# Side-chain substitutions in a minibinder against glutamate decarboxylase

The target was glutamate decarboxylase from Bacillota.

Target sequence: MWTVVYVASGWEEAEMMKSRLAKEGLLVMLRTYTSGDSKSASYVEVLVPRLEAREAHSIIMQDIGTSRA

Starting binder sequence: DILDGYDISMKVEPIEAENLGEVVALVIVVPRLKSDPSKELIVNMWIKQESATSATITFKASTGRVETKKVPFPMSYAELRRAAEEFIRRVLQ

Predicted starting complex, target first:
Amino acid sequence: MWTVVYVASGWEEAEMMKSRLAKEGLLVMLRTYTSGDSKSASYVEVLVPRLEAREAHSIIMQDIGTSRA
Amino acid sequence: DILDGYDISMKVEPIEAENLGEVVALVIVVPRLKSDPSKELIVNMWIKQESATSATITFKASTGRVETKKVPFPMSYAELRRAAEEFIRRVLQ
Repeated sequence: MWTVVYVASGWEEAEMMKSRLAKEGLLVMLRTYTSGDSKSASYVEVLVPRLEAREAHSIIMQDIGTSRA
Repeated sequence: DILDGYDISMKVEPIEAENLGEVVALVIVVPRLKSDPSKELIVNMWIKQESATSATITFKASTGRVETKKVPFPMSYAELRRAAEEFIRRVLQ
């Protein structure tokens, strides 16, 4: 039901993304990224309900479009 | 090759899109340094379909680097991985 829409480099970035998506009315869950057998990194998955993923990505792409390259 | 020191995982998350100009997939790429796996990067790639045969990929690395690239569509897993590796080489320089 939940799907990953962004992987943040830490809790600070994850909370900022969560806040951005929540302002648009999306439900947001944060979860520690655990892709390996070794120590987990401090990366945080940002998840939304599957049916909201298209809207979430639209919002994220707006934010990425304003970042410096 | 600078990538020889890294283990690179890649996962593709497809998205149901109804219209051109929408994101059709998120690709999550995680290079980890073999000598110290706690040293890793995270790369988000958004694949946006622009036409029946073309797309753009927006890359964002956890270092802050952002790039956008026009590509043919559809892309195979191998083609996506090569695009990711090219971006990661630039990030690691």

All structures and binding changes described here were computed, not measured.

## Trial 1: K11R

Compared with the starting design, the predicted outcome for K11R was a gain, and it was carried forward. Lys11, on the binder's first strand, had made no steady contact. Arginine formed a salt bridge with target Glu45, perhaps helped by its longer reach.

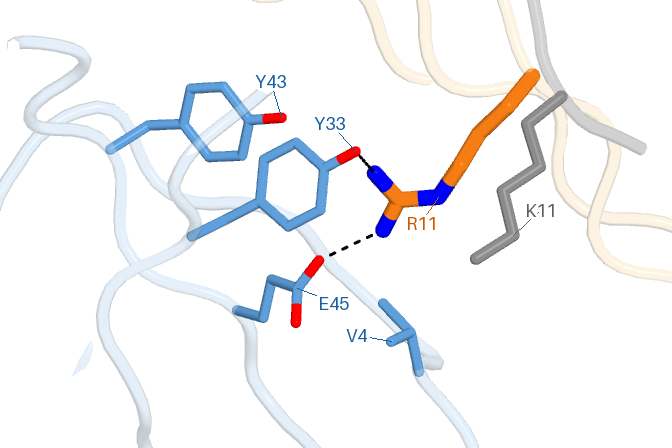
K11R with target Val4, Tyr33, Tyr43 and Glu45, showing the old side chain in gray, the new in orange and target residues in blue. Throughout, dashed lines are the polar contacts of just the one model drawn; the discussion ignores those that don't recur across predictions.

## Trial 2: I28R

In this binder, I28R reduced predicted binding. The second-strand arginine kept isoleucine's contact with target Val7 and paired with target Glu45, but binder Arg11 lost its own bridge there. The two arginines apparently competed for one carboxylate.

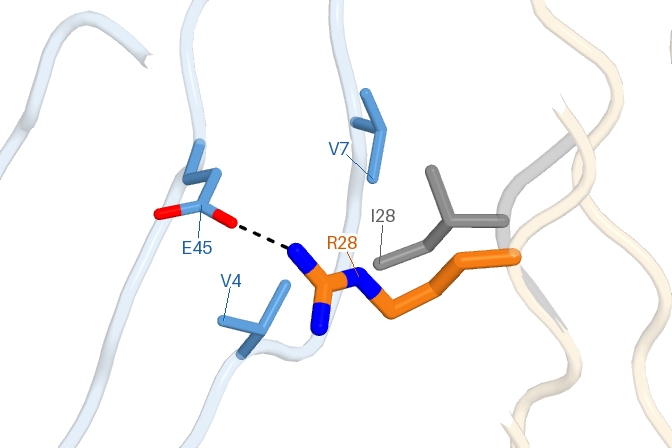
I28R with target Val4, Val7 and Glu45.

## Trial 3: E18D, E22Y and I42N

In modelled binding, E18D, E22Y and I42N together made the binder inferior to the best design so far. Binder loop positions 18 and 22 both lost salt bridges to target Arg54. On the third strand, Asn42 hydrogen-bonded to the backbone of target Val7 but gave up isoleucine's packing against target Ser9 and Tyr43. No single substitution could be blamed.

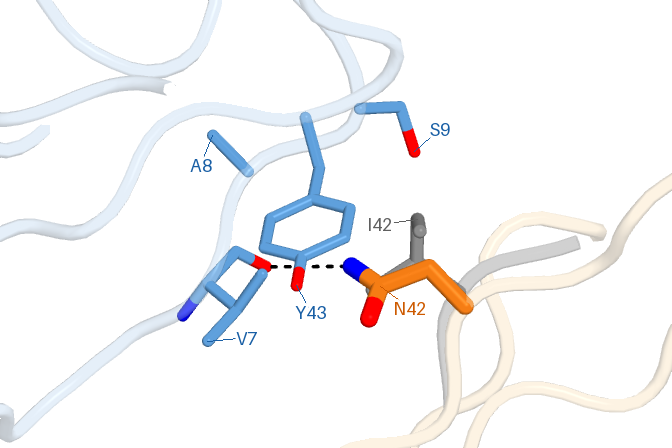
I42N beside target Val7, Ala8, Ser9 and Tyr43.

## Trial 4: I42K

For I42K, the prediction was greatly weakened binding relative to the best design so far. Lysine touched target Val7, Ser9 and Tyr43, as isoleucine had, so contacts alone did not explain the loss. Burying a charge in this largely nonpolar patch was a plausible cost.

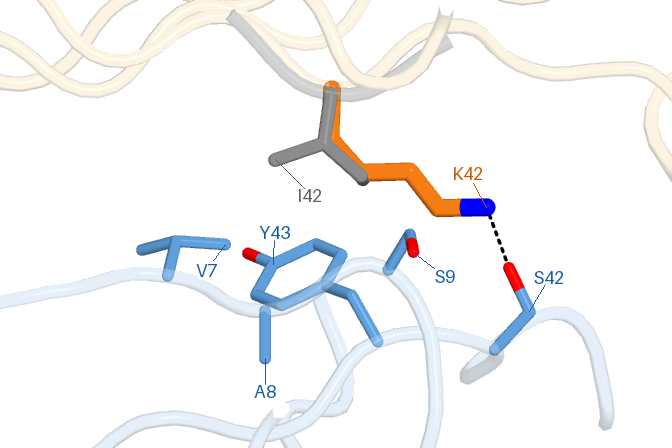
I42K among target Val7, Ser9 and Tyr43.

## Trial 5: N19E, E40I and W46N

Swapped into the best design so far, N19E, E40I and W46N left predicted binding about the same and were not kept. Binder Trp46, on the third strand, had lain against target Tyr6, His57, Ile60, Met61 and Ile64; asparagine reached only Met61. Binder Ile40 gained packing against target Ala41 and Tyr43, while Glu19, in a binder loop, had no steady partner. Opposing effects may have cancelled.

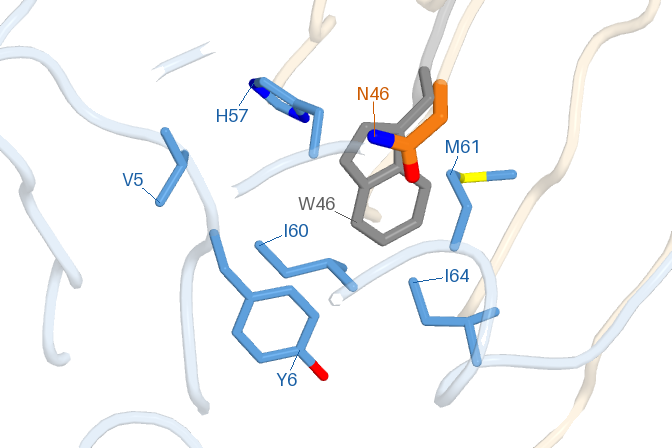
W46N with target Tyr6, His57, Ile60, Met61 and Ile64.

## Trial 6: W46H

The W46H form was predicted to perform worse than the best design so far. Like asparagine, histidine touched only target Met61 and lost tryptophan's hydrogen bond to target His57. Neither smaller side chain seemed able to span the target's strand and helix, and here no other substitution could compensate.

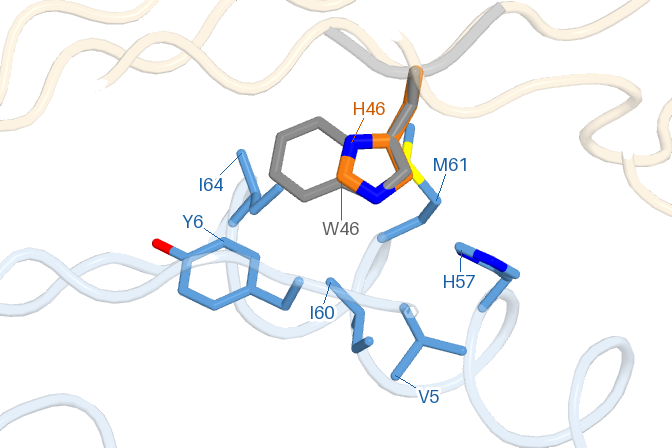
W46H with target Tyr6, His57, Ile60, Met61 and Ile64.

## Trial 7: E40I

The computed outcome for E40I alone was a gain over the best design so far, and it was retained alongside K11R. Glu40, on the binder's third strand, had only grazed target Ala41, Ser42 and Tyr43. Isoleucine settled against the alanine's methyl group and the tyrosine, surfaces likely to prefer hydrocarbon to carboxylate. This benefit may have masked a cost of W46N in trial 5.

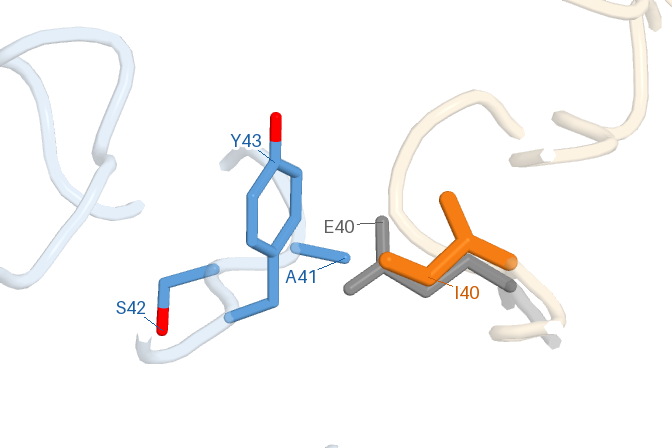
E40I beside target Ala41, Ser42 and Tyr43.

## Trial 8: N44M

In this binder, N44M did not appreciably alter expected binding and was not adopted. Third-strand Asn44 had touched target Tyr6 and hydrogen-bonded to the backbone of target Val7. Methionine packed against both, perhaps making up for the lost bond with nonpolar contact.

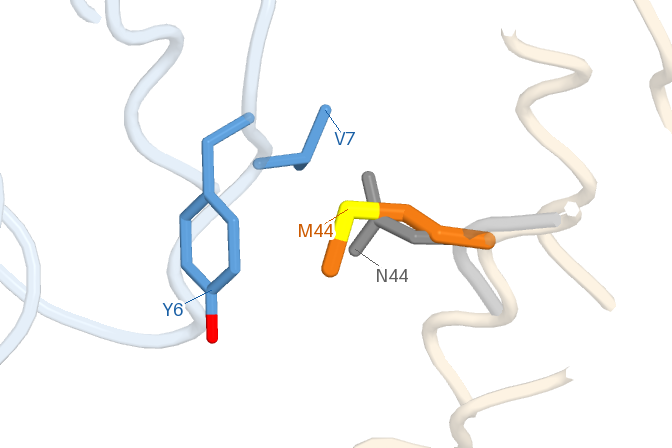
N44M with target Tyr6 and Val7.

## Trial 9: I28L

In predicted binding, I28L made the binder inferior to the best design so far. Leucine kept target Val7 but exchanged target Val4 for Tyr43, and binder Leu26 lost contact with target His57. Since the two isomers differ in branching, shape probably mattered as well as hydrophobicity.

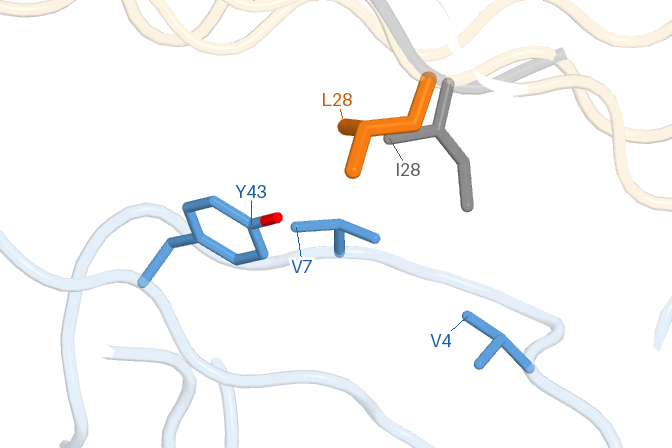
I28L among target Val4, Val7 and Tyr43.

## Trial 10: E13N, R32E and S38A

For E13N, R32E and S38A, the prediction was weaker binding than in the best design so far. First-strand Asn13 gained a hydrogen bond to the backbone of target Val4, while binder positions 32 and 38 loosened from target Ser40. The binder also shifted, parting its Ile15 from target His57 and its Glu18 from target Arg54. The individual effects could not be separated.

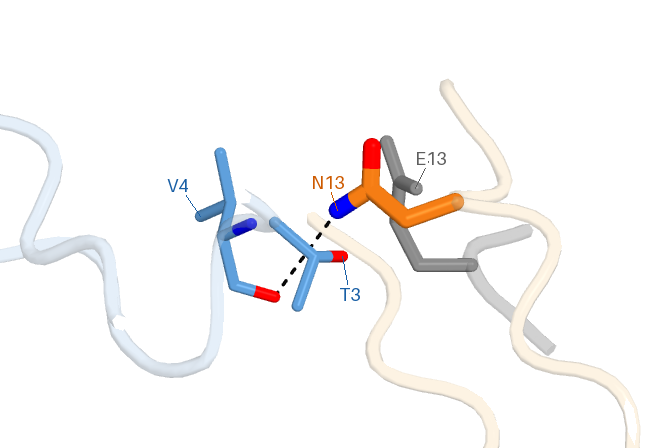
E13N beside target Thr3 and Val4.

## Trial 11: I42Q

Introduced into the best design so far, I42Q severely impaired modelled binding. Glutamine retained target Val7 and Tyr43 but not Ser9; binder Asn44 also lost target Tyr6, and binder Trp46 lost target His57. Together with I42K, this suggested that the site tolerated long polar side chains poorly.

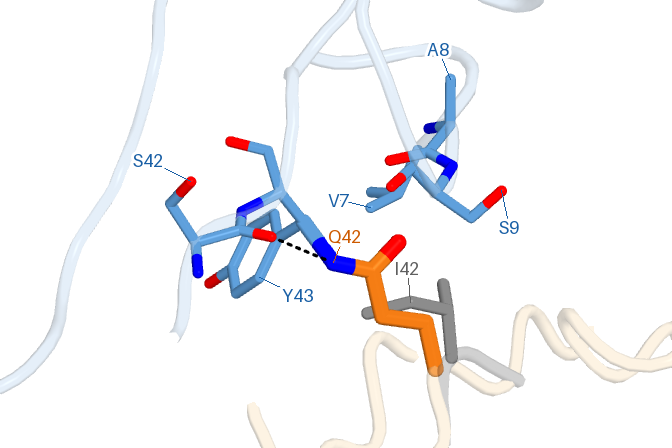
I42Q among target Val7, Ser9 and Tyr43.

## Trial 12: E18D

The E18D form was predicted to perform on a par with the best design so far and was set aside. The shorter acid preserved both packing and the salt bridge with target Arg54, making E18D alone an unlikely cause of the loss in trial 3.

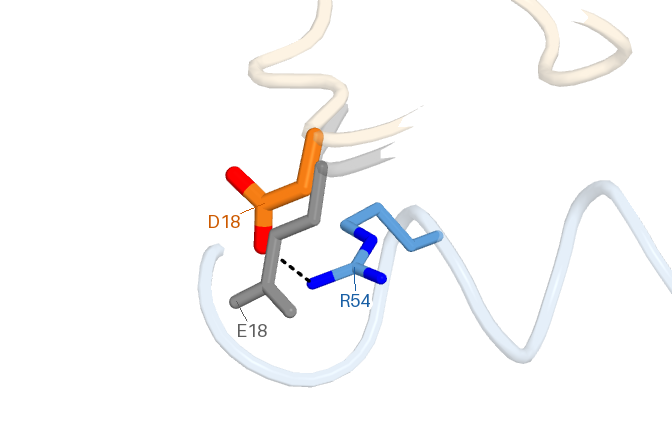
E18D with target Arg54.

## Trial 13: I15L, E18D and R32G

Against the best design so far, the computed outcome for I15L, E18D and R32G was a loss. Binder loop residue Ile15 had rested on target His57, which leucine merely brushed, and binder Trp46 lost its hydrogen bond to that histidine. Binder Asp18 kept its salt bridge, while Gly32 made no steady contact. Because E18D alone had been neutral, the other substitutions or the combination were probably responsible.

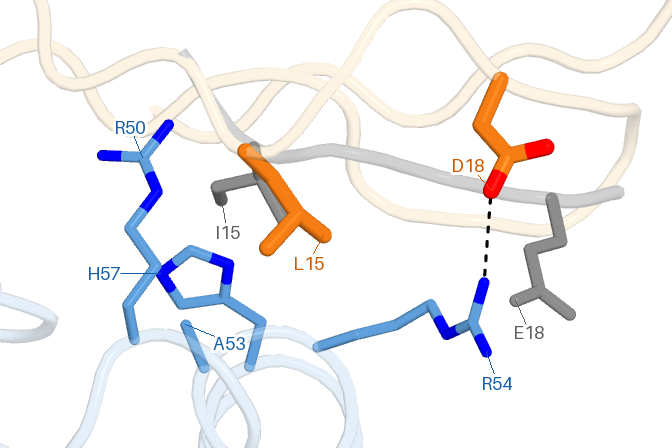
I15L and E18D with target Arg50, Ala53, Arg54 and His57.

## Trial 14: E18R

In this binder, E18R left predicted binding essentially unaltered and was not kept. Reversing the charge removed both packing and the salt bridge with target Arg54, suggesting that this pairing was dispensable.

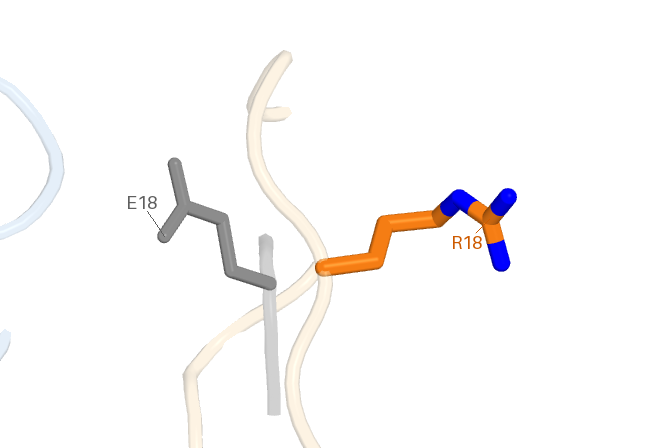
E18R, with the old binder laid onto the new pose and no target residue close enough to draw.

## Trial 15: E16R, I42Y and K60E

In expected binding, E16R, I42Y and K60E made the binder far inferior to the best design so far. It could not be placed reliably, so the new contacts were unknown. Binder Glu16 had been peripheral, but fourth-strand Lys60 had hydrogen-bonded to target Tyr6 and paired with target Glu13. Repulsion from binder Glu60 and crowding by binder Tyr42 were both possible causes.

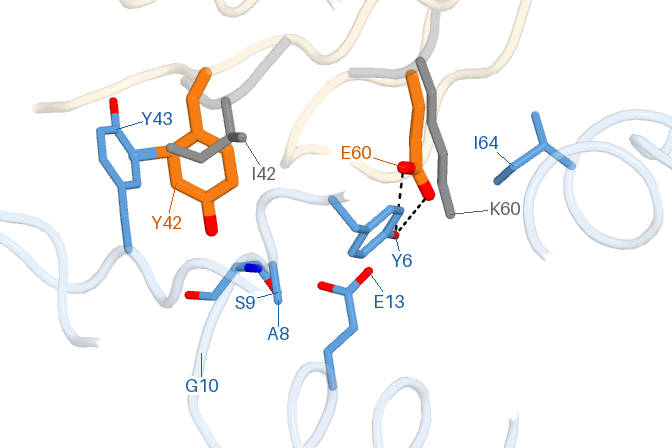
I42Y and K60E with target Tyr6, Ser9, Glu13, Tyr43 and Ile64.

## Trial 16: L26A

For L26A, the prediction was weakened binding relative to the best design so far. Leu26, on the binder's second strand, had spanned target Val4, Val5 and His57. Alanine scarcely reached the histidine and probably left a gap.

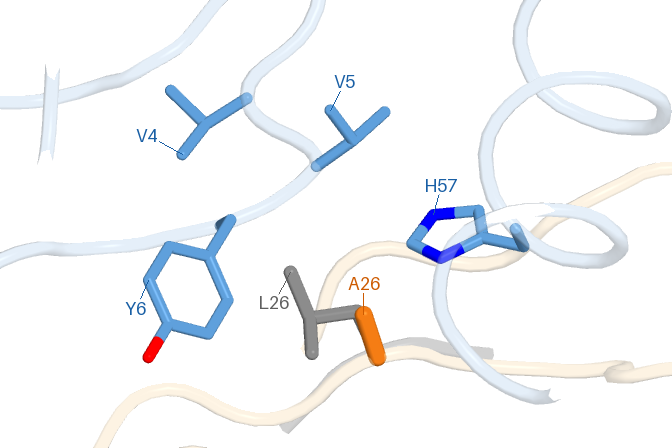
L26A among target Val4, Val5, Tyr6 and His57.

## Trial 17: E16P

Placed in the best design so far, E16P made little difference to computed binding and was dropped. Both residues only skimmed target Arg54, so this binder loop position apparently tolerated losing its charge and some flexibility.

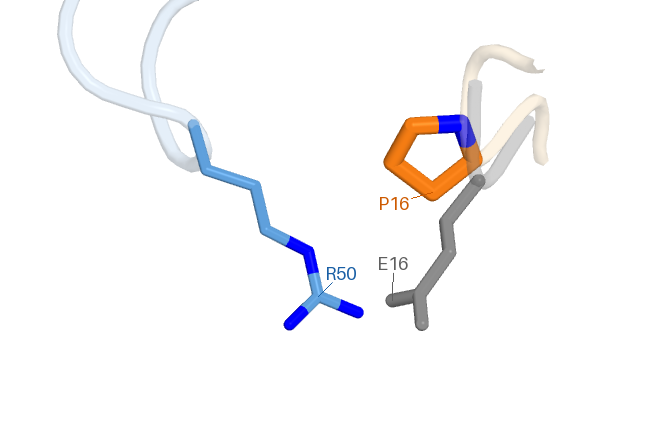
E16P near target Arg50.

## Trial 18: A52E

The A52E form was predicted to match the best design so far and was not retained. Neither side chain at this binder loop position steadily touched the target, so the added charge presumably faced solvent.

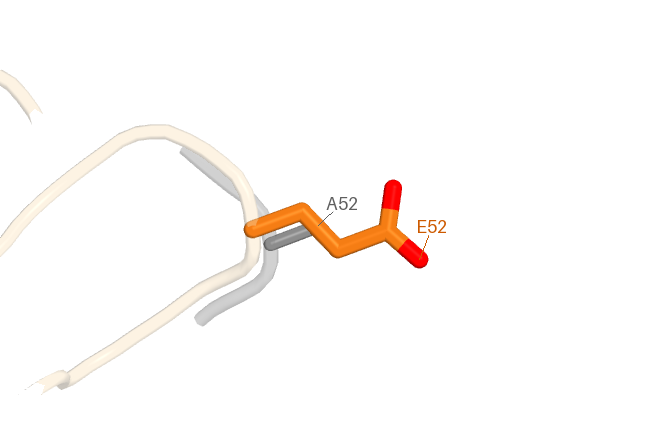
A52E, with no target residue close enough to draw.

## Trial 19: I15V, V30I and V66I

The predicted outcome for I15V, V30I and V66I was a gain over the best design so far, and all were kept. Binder Val15 retained target His57 and added Arg54. Second-strand Ile30 lay against target Tyr43, as valine had, while fifth-strand Ile66 extended a light contact with target Ile64 to Ser67 and Ala69. Binder Thr58 lost target Met61. A better overall fit was plausible, but no substitution could be credited individually.

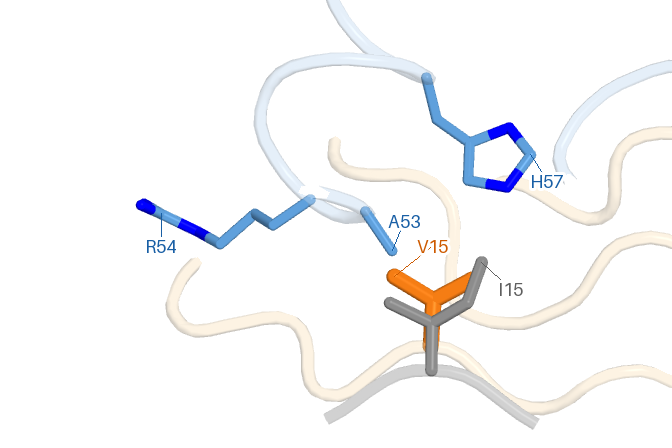
I15V beside target Ala53, Arg54 and His57.

## The best design and the target's preferences

The best design overall carried K11R, I15V, V30I, E40I and V66I. It was predicted to bind far better than the start, through a confidently modelled interface.

Final sequence: DILDGYDISMRVEPVEAENLGEVVALVIVIPRLKSDPSKILIVNMWIKQESATSATITFKASTGRIETKKVPFPMSYAELRRAAEEFIRRVLQ

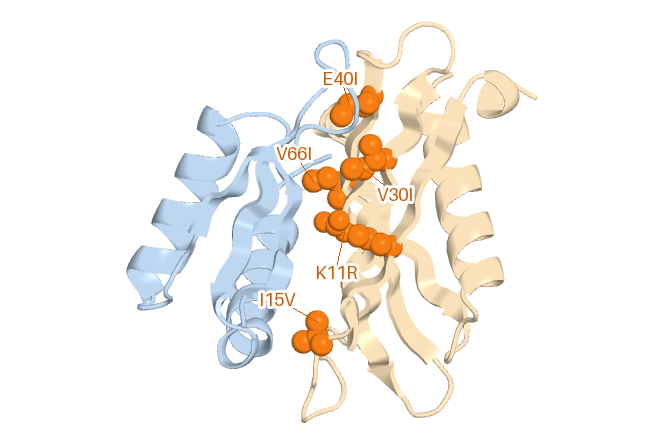
The final complex, with the target pale blue, the binder pale orange and side chains differing from the start as orange spheres.

The predictions favored a closely fitted nonpolar binder face: Ile42 against target Val7, Ser9 and Tyr43; Ile28 against target Val4 and Val7; and Leu26 and the large aromatic Trp46 reaching from the target's strand to its His57 helix. Binder position 40 favored isoleucine over glutamate beside target Ala41.

Around this core, they favored binder Arg11 opposite target Glu45 and, less certainly, binder Lys60 opposite target Glu13. Binder Val15, Ile30 and Ile66 were supported only as a group, while positions 16, 18, 44 and 52 tolerated the single substitutions tried. In the binder, the predictions argued against polar or charged residues at 42, smaller side chains at 26 or 46, and altered branching or a competing arginine at 28.